Designing a nanobody against rare lipoprotein A

The target is rare lipoprotein A from Enterobacterales, possibly a single domain of it. Its binding site is built from strands, with neighbouring loops and helices.

Target sequence: MSAPAAAASGRFVVQVGAVSDQTRAQQYQQRLSQQFSVPGRVIQNGAVWRIQLGPFASKAEASALQQRLQTEAQLQSFIASAQ

The binder is a nanobody of 122 residues. Numbering runs sequentially along each chain and follows no antibody scheme.

Starting design: QVQLVESGGGLVQAGASLRLSCAASGSFSDIYIFFMGWYRQAPGKQRELVAAIDSDDRSTNYADSVKGRFTISRDRAKNMVYLQMNSLKPEDTAVYYCNFNLGLKYYTENSWGQGTQVTVSS

A model of the two together, with the target as the first chain:
Amino acid sequence: MSAPAAAASGRFVVQVGAVSDQTRAQQYQQRLSQQFSVPGRVIQNGAVWRIQLGPFASKAEASALQQRLQTEAQLQSFIASAQ
Amino acid sequence: QVQLVESGGGLVQAGASLRLSCAASGSFSDIYIFFMGWYRQAPGKQRELVAAIDSDDRSTNYADSVKGRFTISRDRAKNMVYLQMNSLKPEDTAVYYCNFNLGLKYYTENSWGQGTQVTVSS
């Protein structure tokens, strides 16, 4: 039931996956946002949909989530600029 | 399907340099390479990110402990990913793993190499 977060002023996102099925990307984003209590979105990049969590105002916040994803869910991720 | 082979590890003195290489081969049909990177795991510790590079080579991530000393790069034509490690310290001792993060239709999949040992003596 989460609405896509309005990514107004955050400078960093944590990218957690990419899939070519949009519906699956949305399901993954929503599940992860709920599990980790963070906003998120999906964004199209050519043939795939990237799954992003955030945005975050600082790299330190994004890095903290990246560590949680690794330790709690064994998920590799990539920190990117929100813009 | 995608196989990764690391090379370039070894035993070196503190302050030395090493260059790790990761060769990717296999079938890339219907696979999107999302990002590529290097992780390391020291005995008794969790695997940690060292460096990663986005699929379009414009953005990189580095662990704070290696920033300024390590550089990740990619050769698209040869399907190679490199980690240049300068000013090595004993705390850099670990098994280093190459990782490709792959997008498929319904899930993201990781491809990992077997790892290469880096040992830095004081």
């Amino acid at each position: 039931m989460s609405a896509p977060a309005a990514a107004a002023s955050g400078r960093f996102v944590v990218q957690v996956g990419a899939v070519s099925d949009q519906t699956r990307a949305q399901q993954y984003q929503q599940r992860l946002s709920q599990q980790f209590s963070v906003p998120g979105r999906v964004i199209q990049n050519g043939a795939v949909w990237r799954i992003q969590l955030g945005p975050f105002a600082s790299k330190a916040e994004a890095s903290a989530l990246q560590q949680r994803l690794q330790t709690e869910a064994q998920l590799q991720s990539f920190i990117a600029s929100a813009q | 399907q995608v196989q990764l082979v690391e090379s370039g590890g070894g035993l070196v003195q503190a302050g030395a340099s090493l260059r790790l290489s990761c060769a990717a081969s296999g079938s890339f049909s219907d696979i999107y390479i999302f990002f590529m990177g290097w992780y390391r795991q020291a005995p008794g510790k969790q695997r940690e990110l060292v460096a990663a590079i986005d699929s379009d080579d414009r953005s990189t991530n580095y662990a704070d402990s290696v920033k300024g000393r390590f550089t990740i790069s990619r050769d698209r034509a040869k399907n190679m990913v490199y980690l240049q490690m300068n000013s090595l310290k004993p705390e850099d001792t670990a098994v280093y793993y190459c990782n490709f993060n792959l997008g498929l239709k319904y899930y993201t999949e990781n491809s990992w190499g077997q790892g290469t040992q880096v040992t830095v003596s004081s």

At the outset, the binder's CDR1 and CDR2 loops cover the target's strands around A18, R50 and F78, while CDR3 runs past target S20 and D21 to a helix. All structures and effects described here come from computation, and none from experiment. Each design makes one substitution in the best design so far, and only improvements are carried forward.

Design 1. D54L replaces a CDR2 aspartate that forms a salt bridge with target R50 and packs against target F78. On this prediction, D54L would make binding much weaker. No reliable pose emerges. Leucine could suit a phenyl ring, but it offers nothing polar to the arginine, which may be the difficulty.

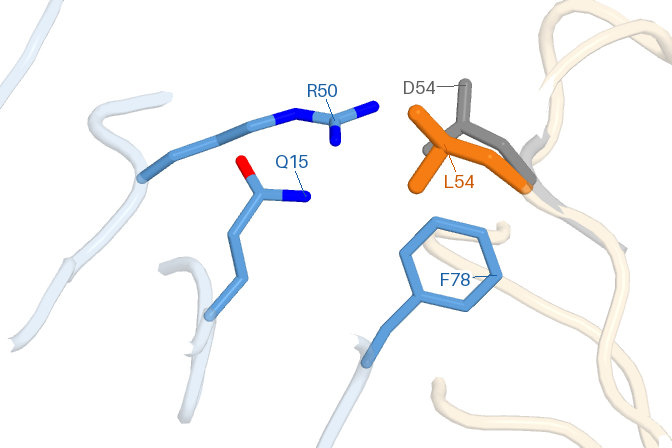
D54L overlaid on the earlier pose near target Q15, R50 and F78, with the old side chain gray, the new one orange and target residues blue. These views use one predicted model apiece and draw its polar contacts as dashes; a bond that most other predictions lack is treated as absent in the text.

Design 2. F35L changes a CDR1 phenylalanine lying against target Q76, S77 and F78. In the modelled complex, this substitution reduces affinity greatly. Leucine keeps only F78, while binder F34 loses target Q15 and R50, and binder S55 loses its hydrogen bond to R50. The broad ring probably covers this patch and helps seat its neighbours.

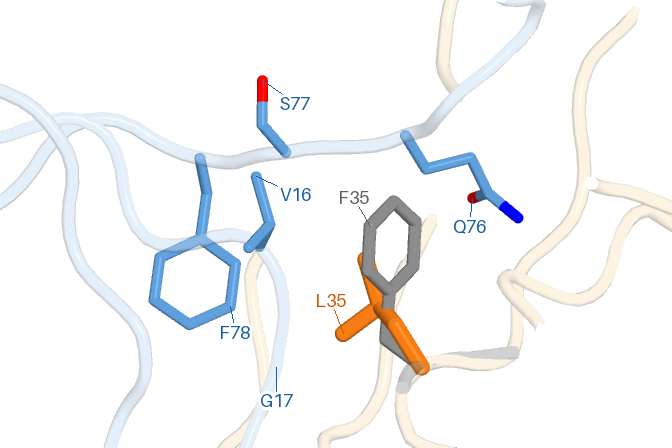
F35L with target Q76, S77 and F78, the old binder overlaid on the new pose.

Design 3. I53S alters a CDR2 isoleucine that only grazes target F78. For this variant, the predicted strength of binding shrinks sharply. The complex cannot be placed with confidence. So faint a contact does not explain the loss; isoleucine may instead support the nanobody's own fold.

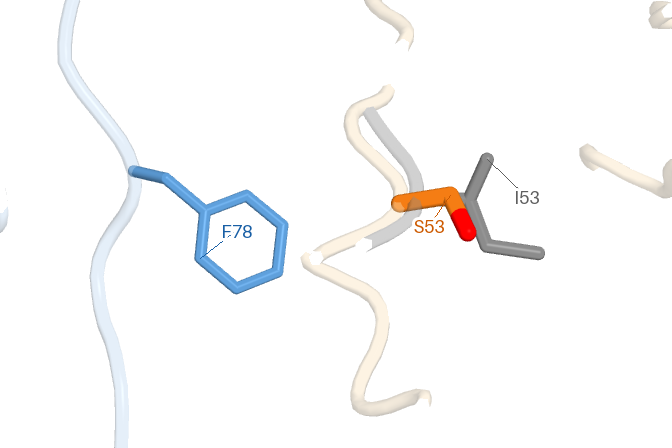
I53S overlaid on the earlier pose beside target F78.

Design 4. Y106L replaces a CDR3 tyrosine that rests on target D21 and R24 and makes a backbone hydrogen bond to R24. Y106L makes predicted binding far weaker, leaving no dependable pose. A flat aromatic ring can lie along an arginine side chain, and branched leucine is probably a poor replacement.

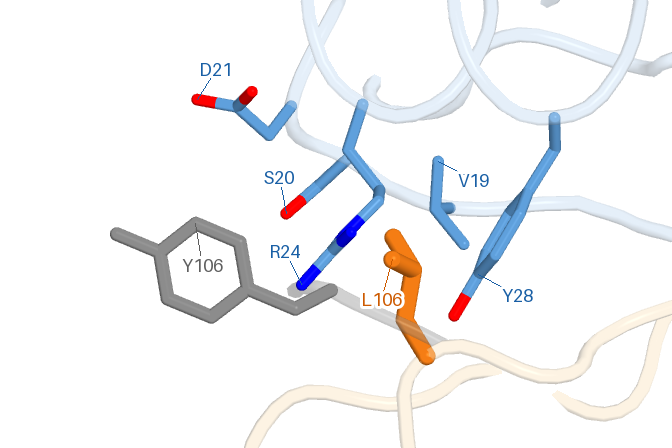
Y106L overlaid on the earlier pose near target D21, R24 and Y28.

Design 5. F35N puts a small amide in place of the binder ring that covers target Q76, S77 and F78. Binding is expected to decrease greatly relative to the best design so far. The binding geometry is uncertain. Asparagine presumably offers too little nonpolar surface for this patch.

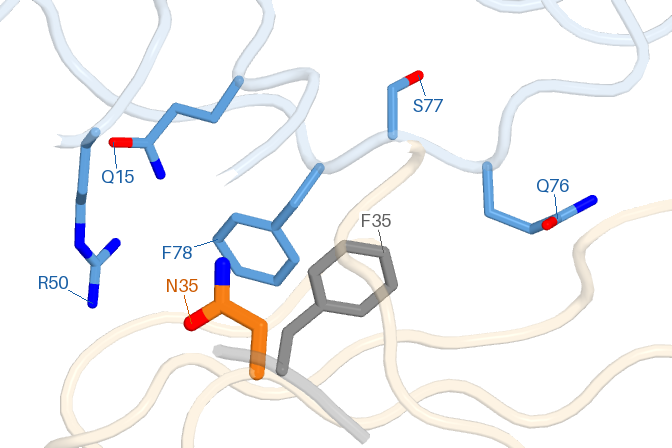
F35N overlaid on the earlier pose near target Q76, S77 and F78.

Design 6. D54K reverses the charge of the binder aspartate that pairs with target R50 and touches target F78. With D54K installed, the nanobody is predicted to be a far inferior binder. No convincing complex is found, plausibly because lysine and arginine repel each other.

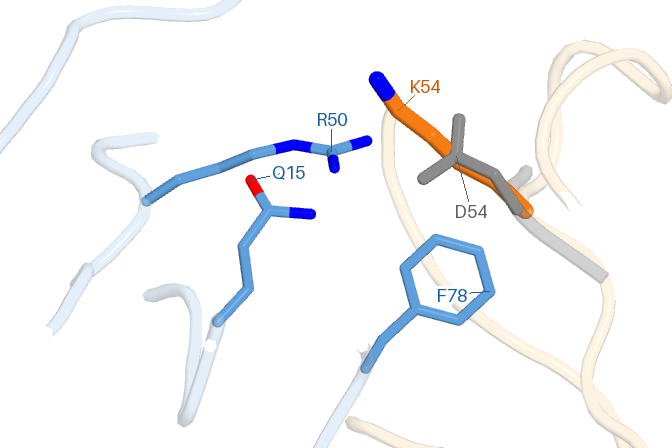
D54K overlaid on the earlier pose near target Q15, R50 and F78.

Design 7. S59Y enlarges a CDR2 serine that sits against target F78. On this prediction, S59Y would make binding weaker. Tyrosine keeps F78 and reaches target A80 and S81, but the salt bridge from binder D54 to target R50 disappears. The extra packing apparently fails to repay the cost of accommodating a bulky ring.

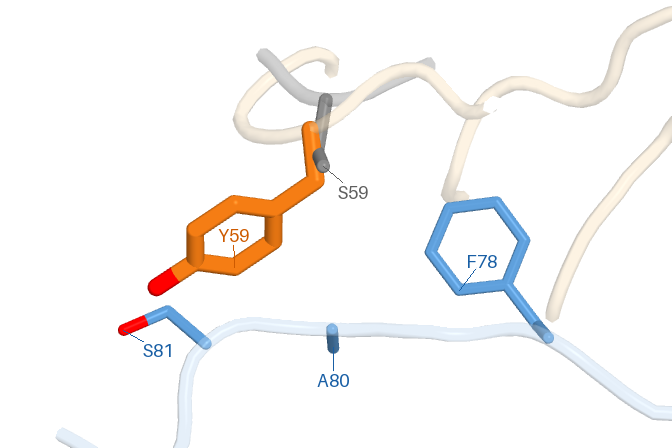
S59Y with target F78, A80 and S81.

Design 8. L104G removes the side chain of a CDR3 leucine whose backbone hydrogen-bonds to the backbone of target S20. In the modelled complex, L104G enhances affinity, and it is carried forward. The backbone bond survives, binder D56 gains a salt bridge with target R50, and binder N110 packs against target Q76. Binder S55 gives up its bond to R50, and binder S59 eases away from target F78. Glycine's flexibility may let the loop settle more comfortably.

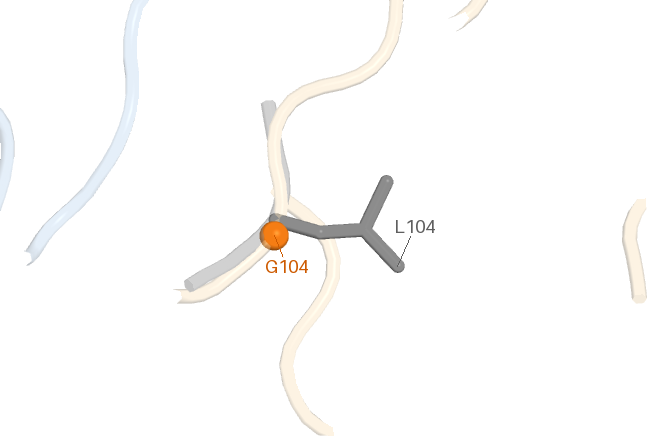
L104G, with no target residue near enough to be drawn.

Design 9. A52Y puts a large ring in place of a CDR2 alanine that packs against target F78. The predicted strength of binding falls steeply. Tyrosine still meets F78, but binder N61 loses its packing and hydrogen bond with target I79, and binder Y32 loses its bond to target R50. The ring probably crowds a space sized for a methyl group.

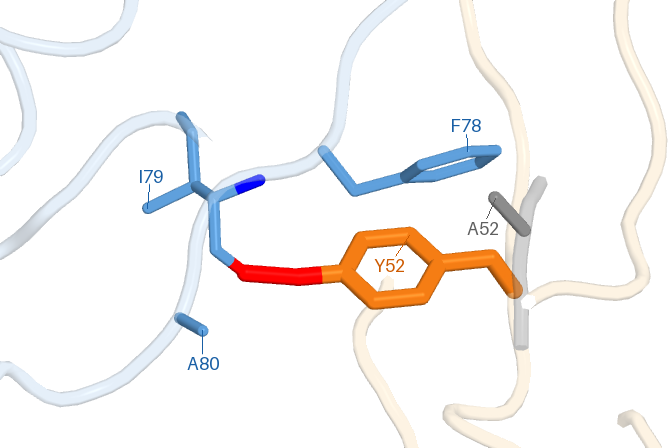
A52Y with target F78, I79 and A80.

Design 10. G103A adds a methyl group to a CDR3 glycine in marginal contact with target A18. G103A makes computed binding much weaker, and no trustworthy pose results. The contacts give no clear reason, though the loop may need a backbone shape that glycine adopts most easily.

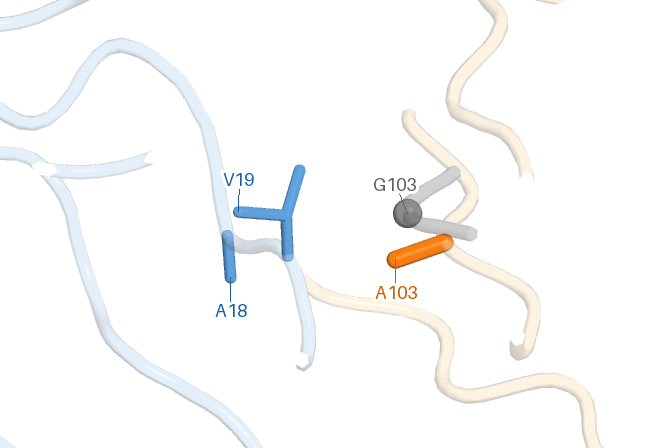
G103A overlaid on the earlier pose near target A18 and V19.

Design 11. F35P exchanges the binder phenylalanine on target Q76, S77 and F78 for proline. Binding is expected to drop far below that of the best design so far. The nanobody finds no well-defined position. Proline lacks the broad aromatic face and may also distort the backbone.

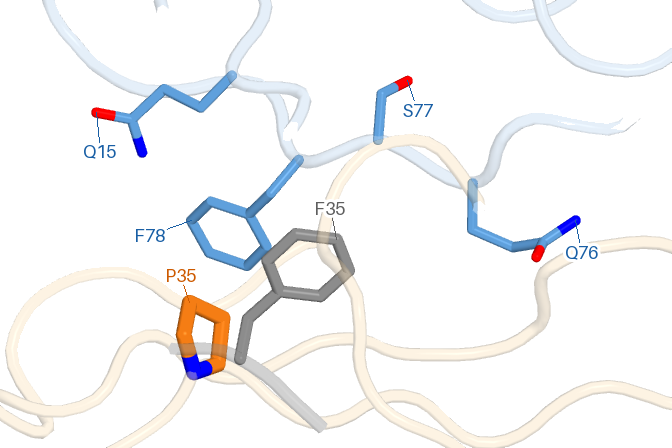
F35P overlaid on the earlier pose near target Q76, S77 and F78.

Design 12. F34Y adds a hydroxyl to a CDR1 ring that lies on target Q15, G17, A18 and R50. With F34Y installed, the nanobody is predicted to be an inferior binder. Tyrosine keeps G17 and A18 and hydrogen-bonds to the G17 backbone, but leaves Q15 and R50. Binder Y32 loses its hold on target A18 and R50, and binder R47 its backbone bond to target Q70. Satisfying the hydroxyl seems to shift a closely fitted ring.

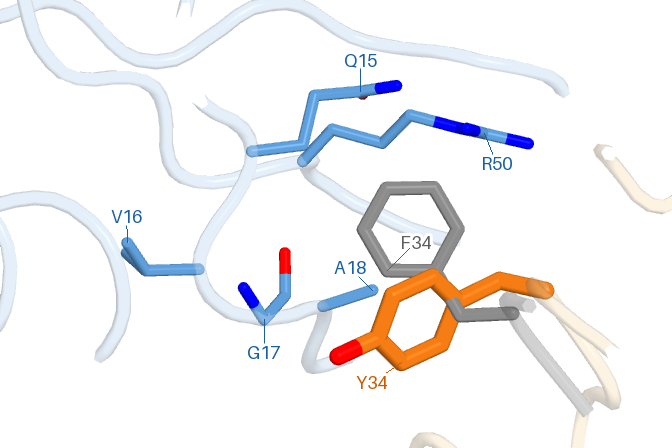
F34Y with target Q15, G17, A18 and R50.

Design 13. D54V places valine at the binder position that pairs with target R50 and touches target F78. On this prediction, D54V would weaken binding severely. The pose is again unreliable. Like leucine, valine has no side-chain group that could accept a hydrogen bond from arginine.

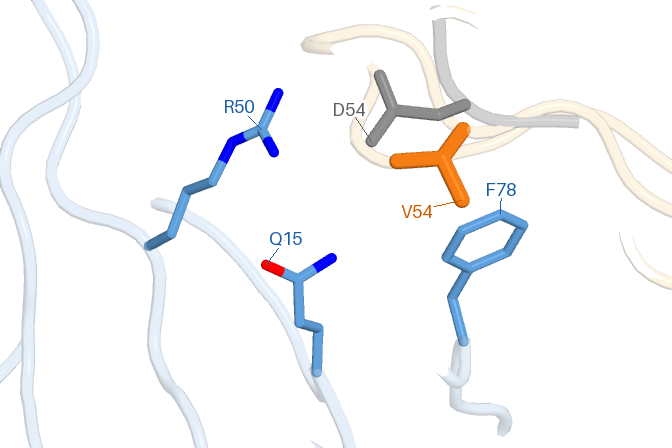
D54V overlaid on the earlier pose near target Q15, R50 and F78.

Design 14. F35D introduces a charge where the binder's ring meets target Q76, S77 and F78. In the model, this is a strongly affinity-reducing change, with no credible pose. Leucine, asparagine, proline and aspartate all fare badly here, which suggests that the large aromatic surface is what matters.

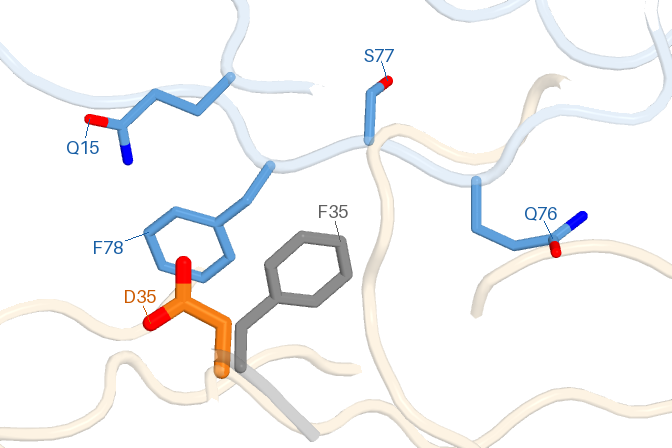
F35D overlaid on the earlier pose near target Q76, S77 and F78.

Design 15. S59E lengthens a binder serine that now just brushes target F78. The predicted strength of binding grows, and S59E is kept alongside L104G. Glutamate packs against target F78 and A80 and hydrogen-bonds to both the backbone and side chain of target S81. Binder Q46 gains contact with target T71, and binder N61 a hydrogen bond to target Q66. The salt bridge from binder D54 to target R50 is lost, as with S59Y, so the new hydrogen bonds may be what separates the two outcomes.

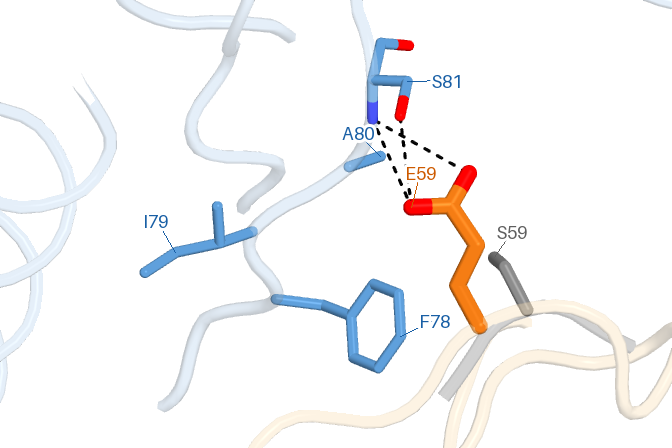
S59E with target F78, I79, A80 and S81.

Design 16. T60Q changes a CDR2 threonine that lightly touches target K59 and F78. T60Q makes predicted binding far weaker. Glutamine has no consistent contact with the target, and binder Y106 loses its backbone bond to target R24. These changes hardly explain so large an effect; threonine may help maintain the shape of its strand.

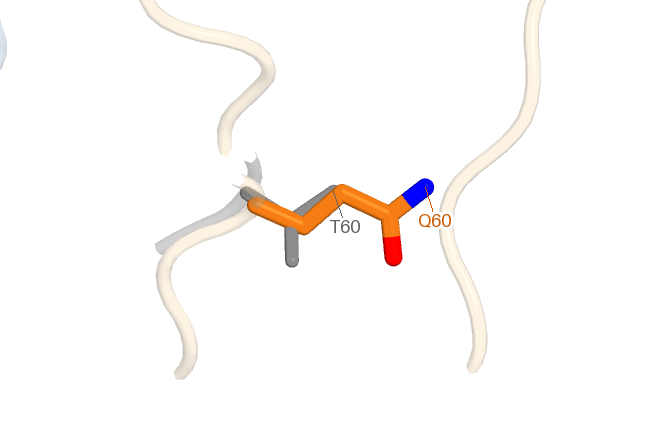
T60Q, the old binder overlaid on the new pose, with no target residue near enough to be drawn.

Design 17. Y107M replaces a CDR3 tyrosine that at this stage only skims target V19. Binding is expected to stay about level with the best design so far, which is retained. Methionine brushes target V19 and R24, and binder Y106 loses its backbone bond to R24. Neither side chain appears to contribute much, and that bond seems dispensable.

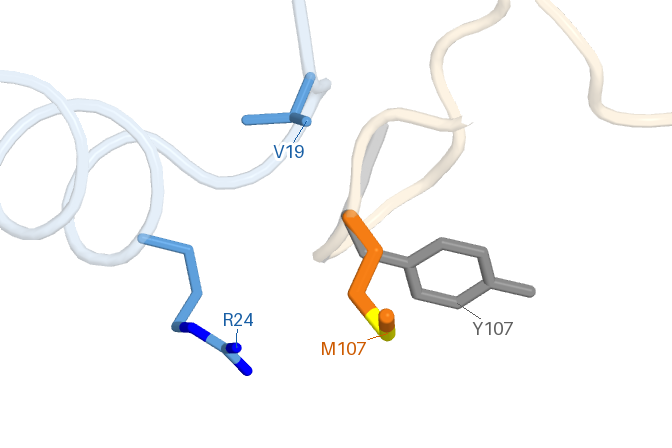
Y107M with target V19 and R24.

Design 18. N61I replaces a CDR2 asparagine that packs against target F78 and I79 and hydrogen-bonds to target Q66 and the I79 backbone. With N61I installed, the nanobody is predicted to be a much poorer binder. No secure pose is obtained. Isoleucine's side chain cannot make those bonds and may leave polar target groups covered but unpaired.

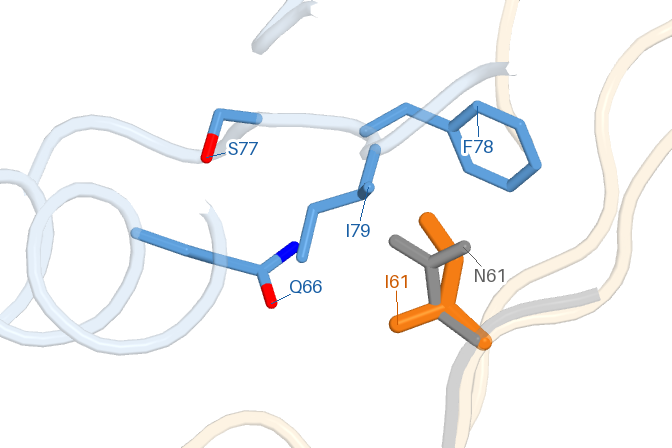
N61I overlaid on the earlier pose near target Q66, F78 and I79.

Design 19. D54Y replaces the binder aspartate, which now packs against target F78 without its salt bridge. On this prediction, D54Y would make binding weaker. Tyrosine packs against F78 and target R50 and hydrogen-bonds to R50. Its ability to partner arginine may explain why the loss is milder than with leucine, valine or lysine, although those were tested in earlier backgrounds. The contacts do not show why aspartate remains preferable.

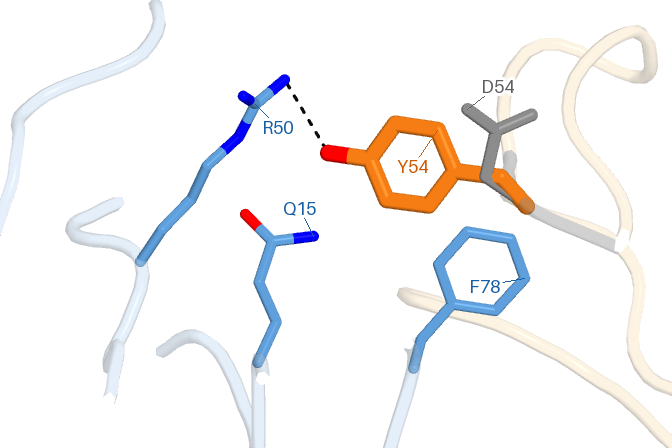
D54Y with target Q15, R50 and F78.

The best design overall is design 15, which carries S59E/L104G. Its interface is modelled with confidence, and its predicted binding is far better than that of the starting design.

Final design: QVQLVESGGGLVQAGASLRLSCAASGSFSDIYIFFMGWYRQAPGKQRELVAAIDSDDRETNYADSVKGRFTISRDRAKNMVYLQMNSLKPEDTAVYYCNFNLGGKYYTENSWGQGTQVTVSS

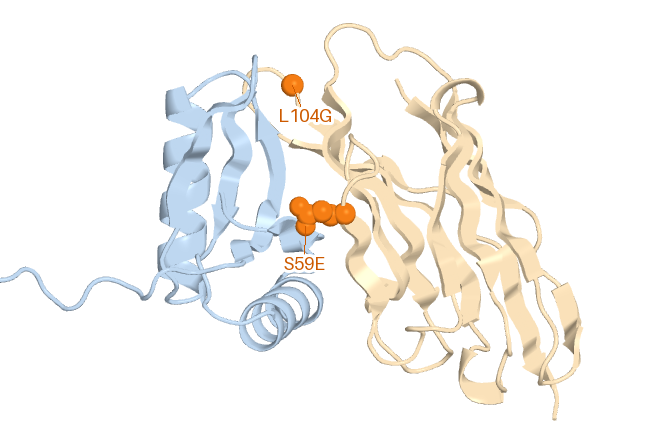
The final complex, with the target pale blue, the binder pale orange and the side chains changed by S59E/L104G as orange spheres.

The predictions favor a binder that fits closely around target F78. On the binder, that means phenylalanine at 35, a small alanine at 52, asparagine at 61 to bond with target Q66 and the I79 backbone, and glutamate at 59 to reach target S81. Near target R50, they favor an unadorned phenylalanine at binder position 34, lying over target G17 and A18, and aspartate at 54, even without its salt bridge.

In CDR3, the predictions favor glycine at 103 and 104, backbone pairing with target S20 and D21, and tyrosine at 106 against target R24, while position 107 tolerates methionine. Binder I53 and T60 are best preserved despite their slight contact with the target. The changes to avoid are removing the rings at binder positions 35 and 106, adding bulk at 52 or 103, putting tyrosine at 34 or 59, placing aliphatic or positive side chains at 54, and making 61 nonpolar.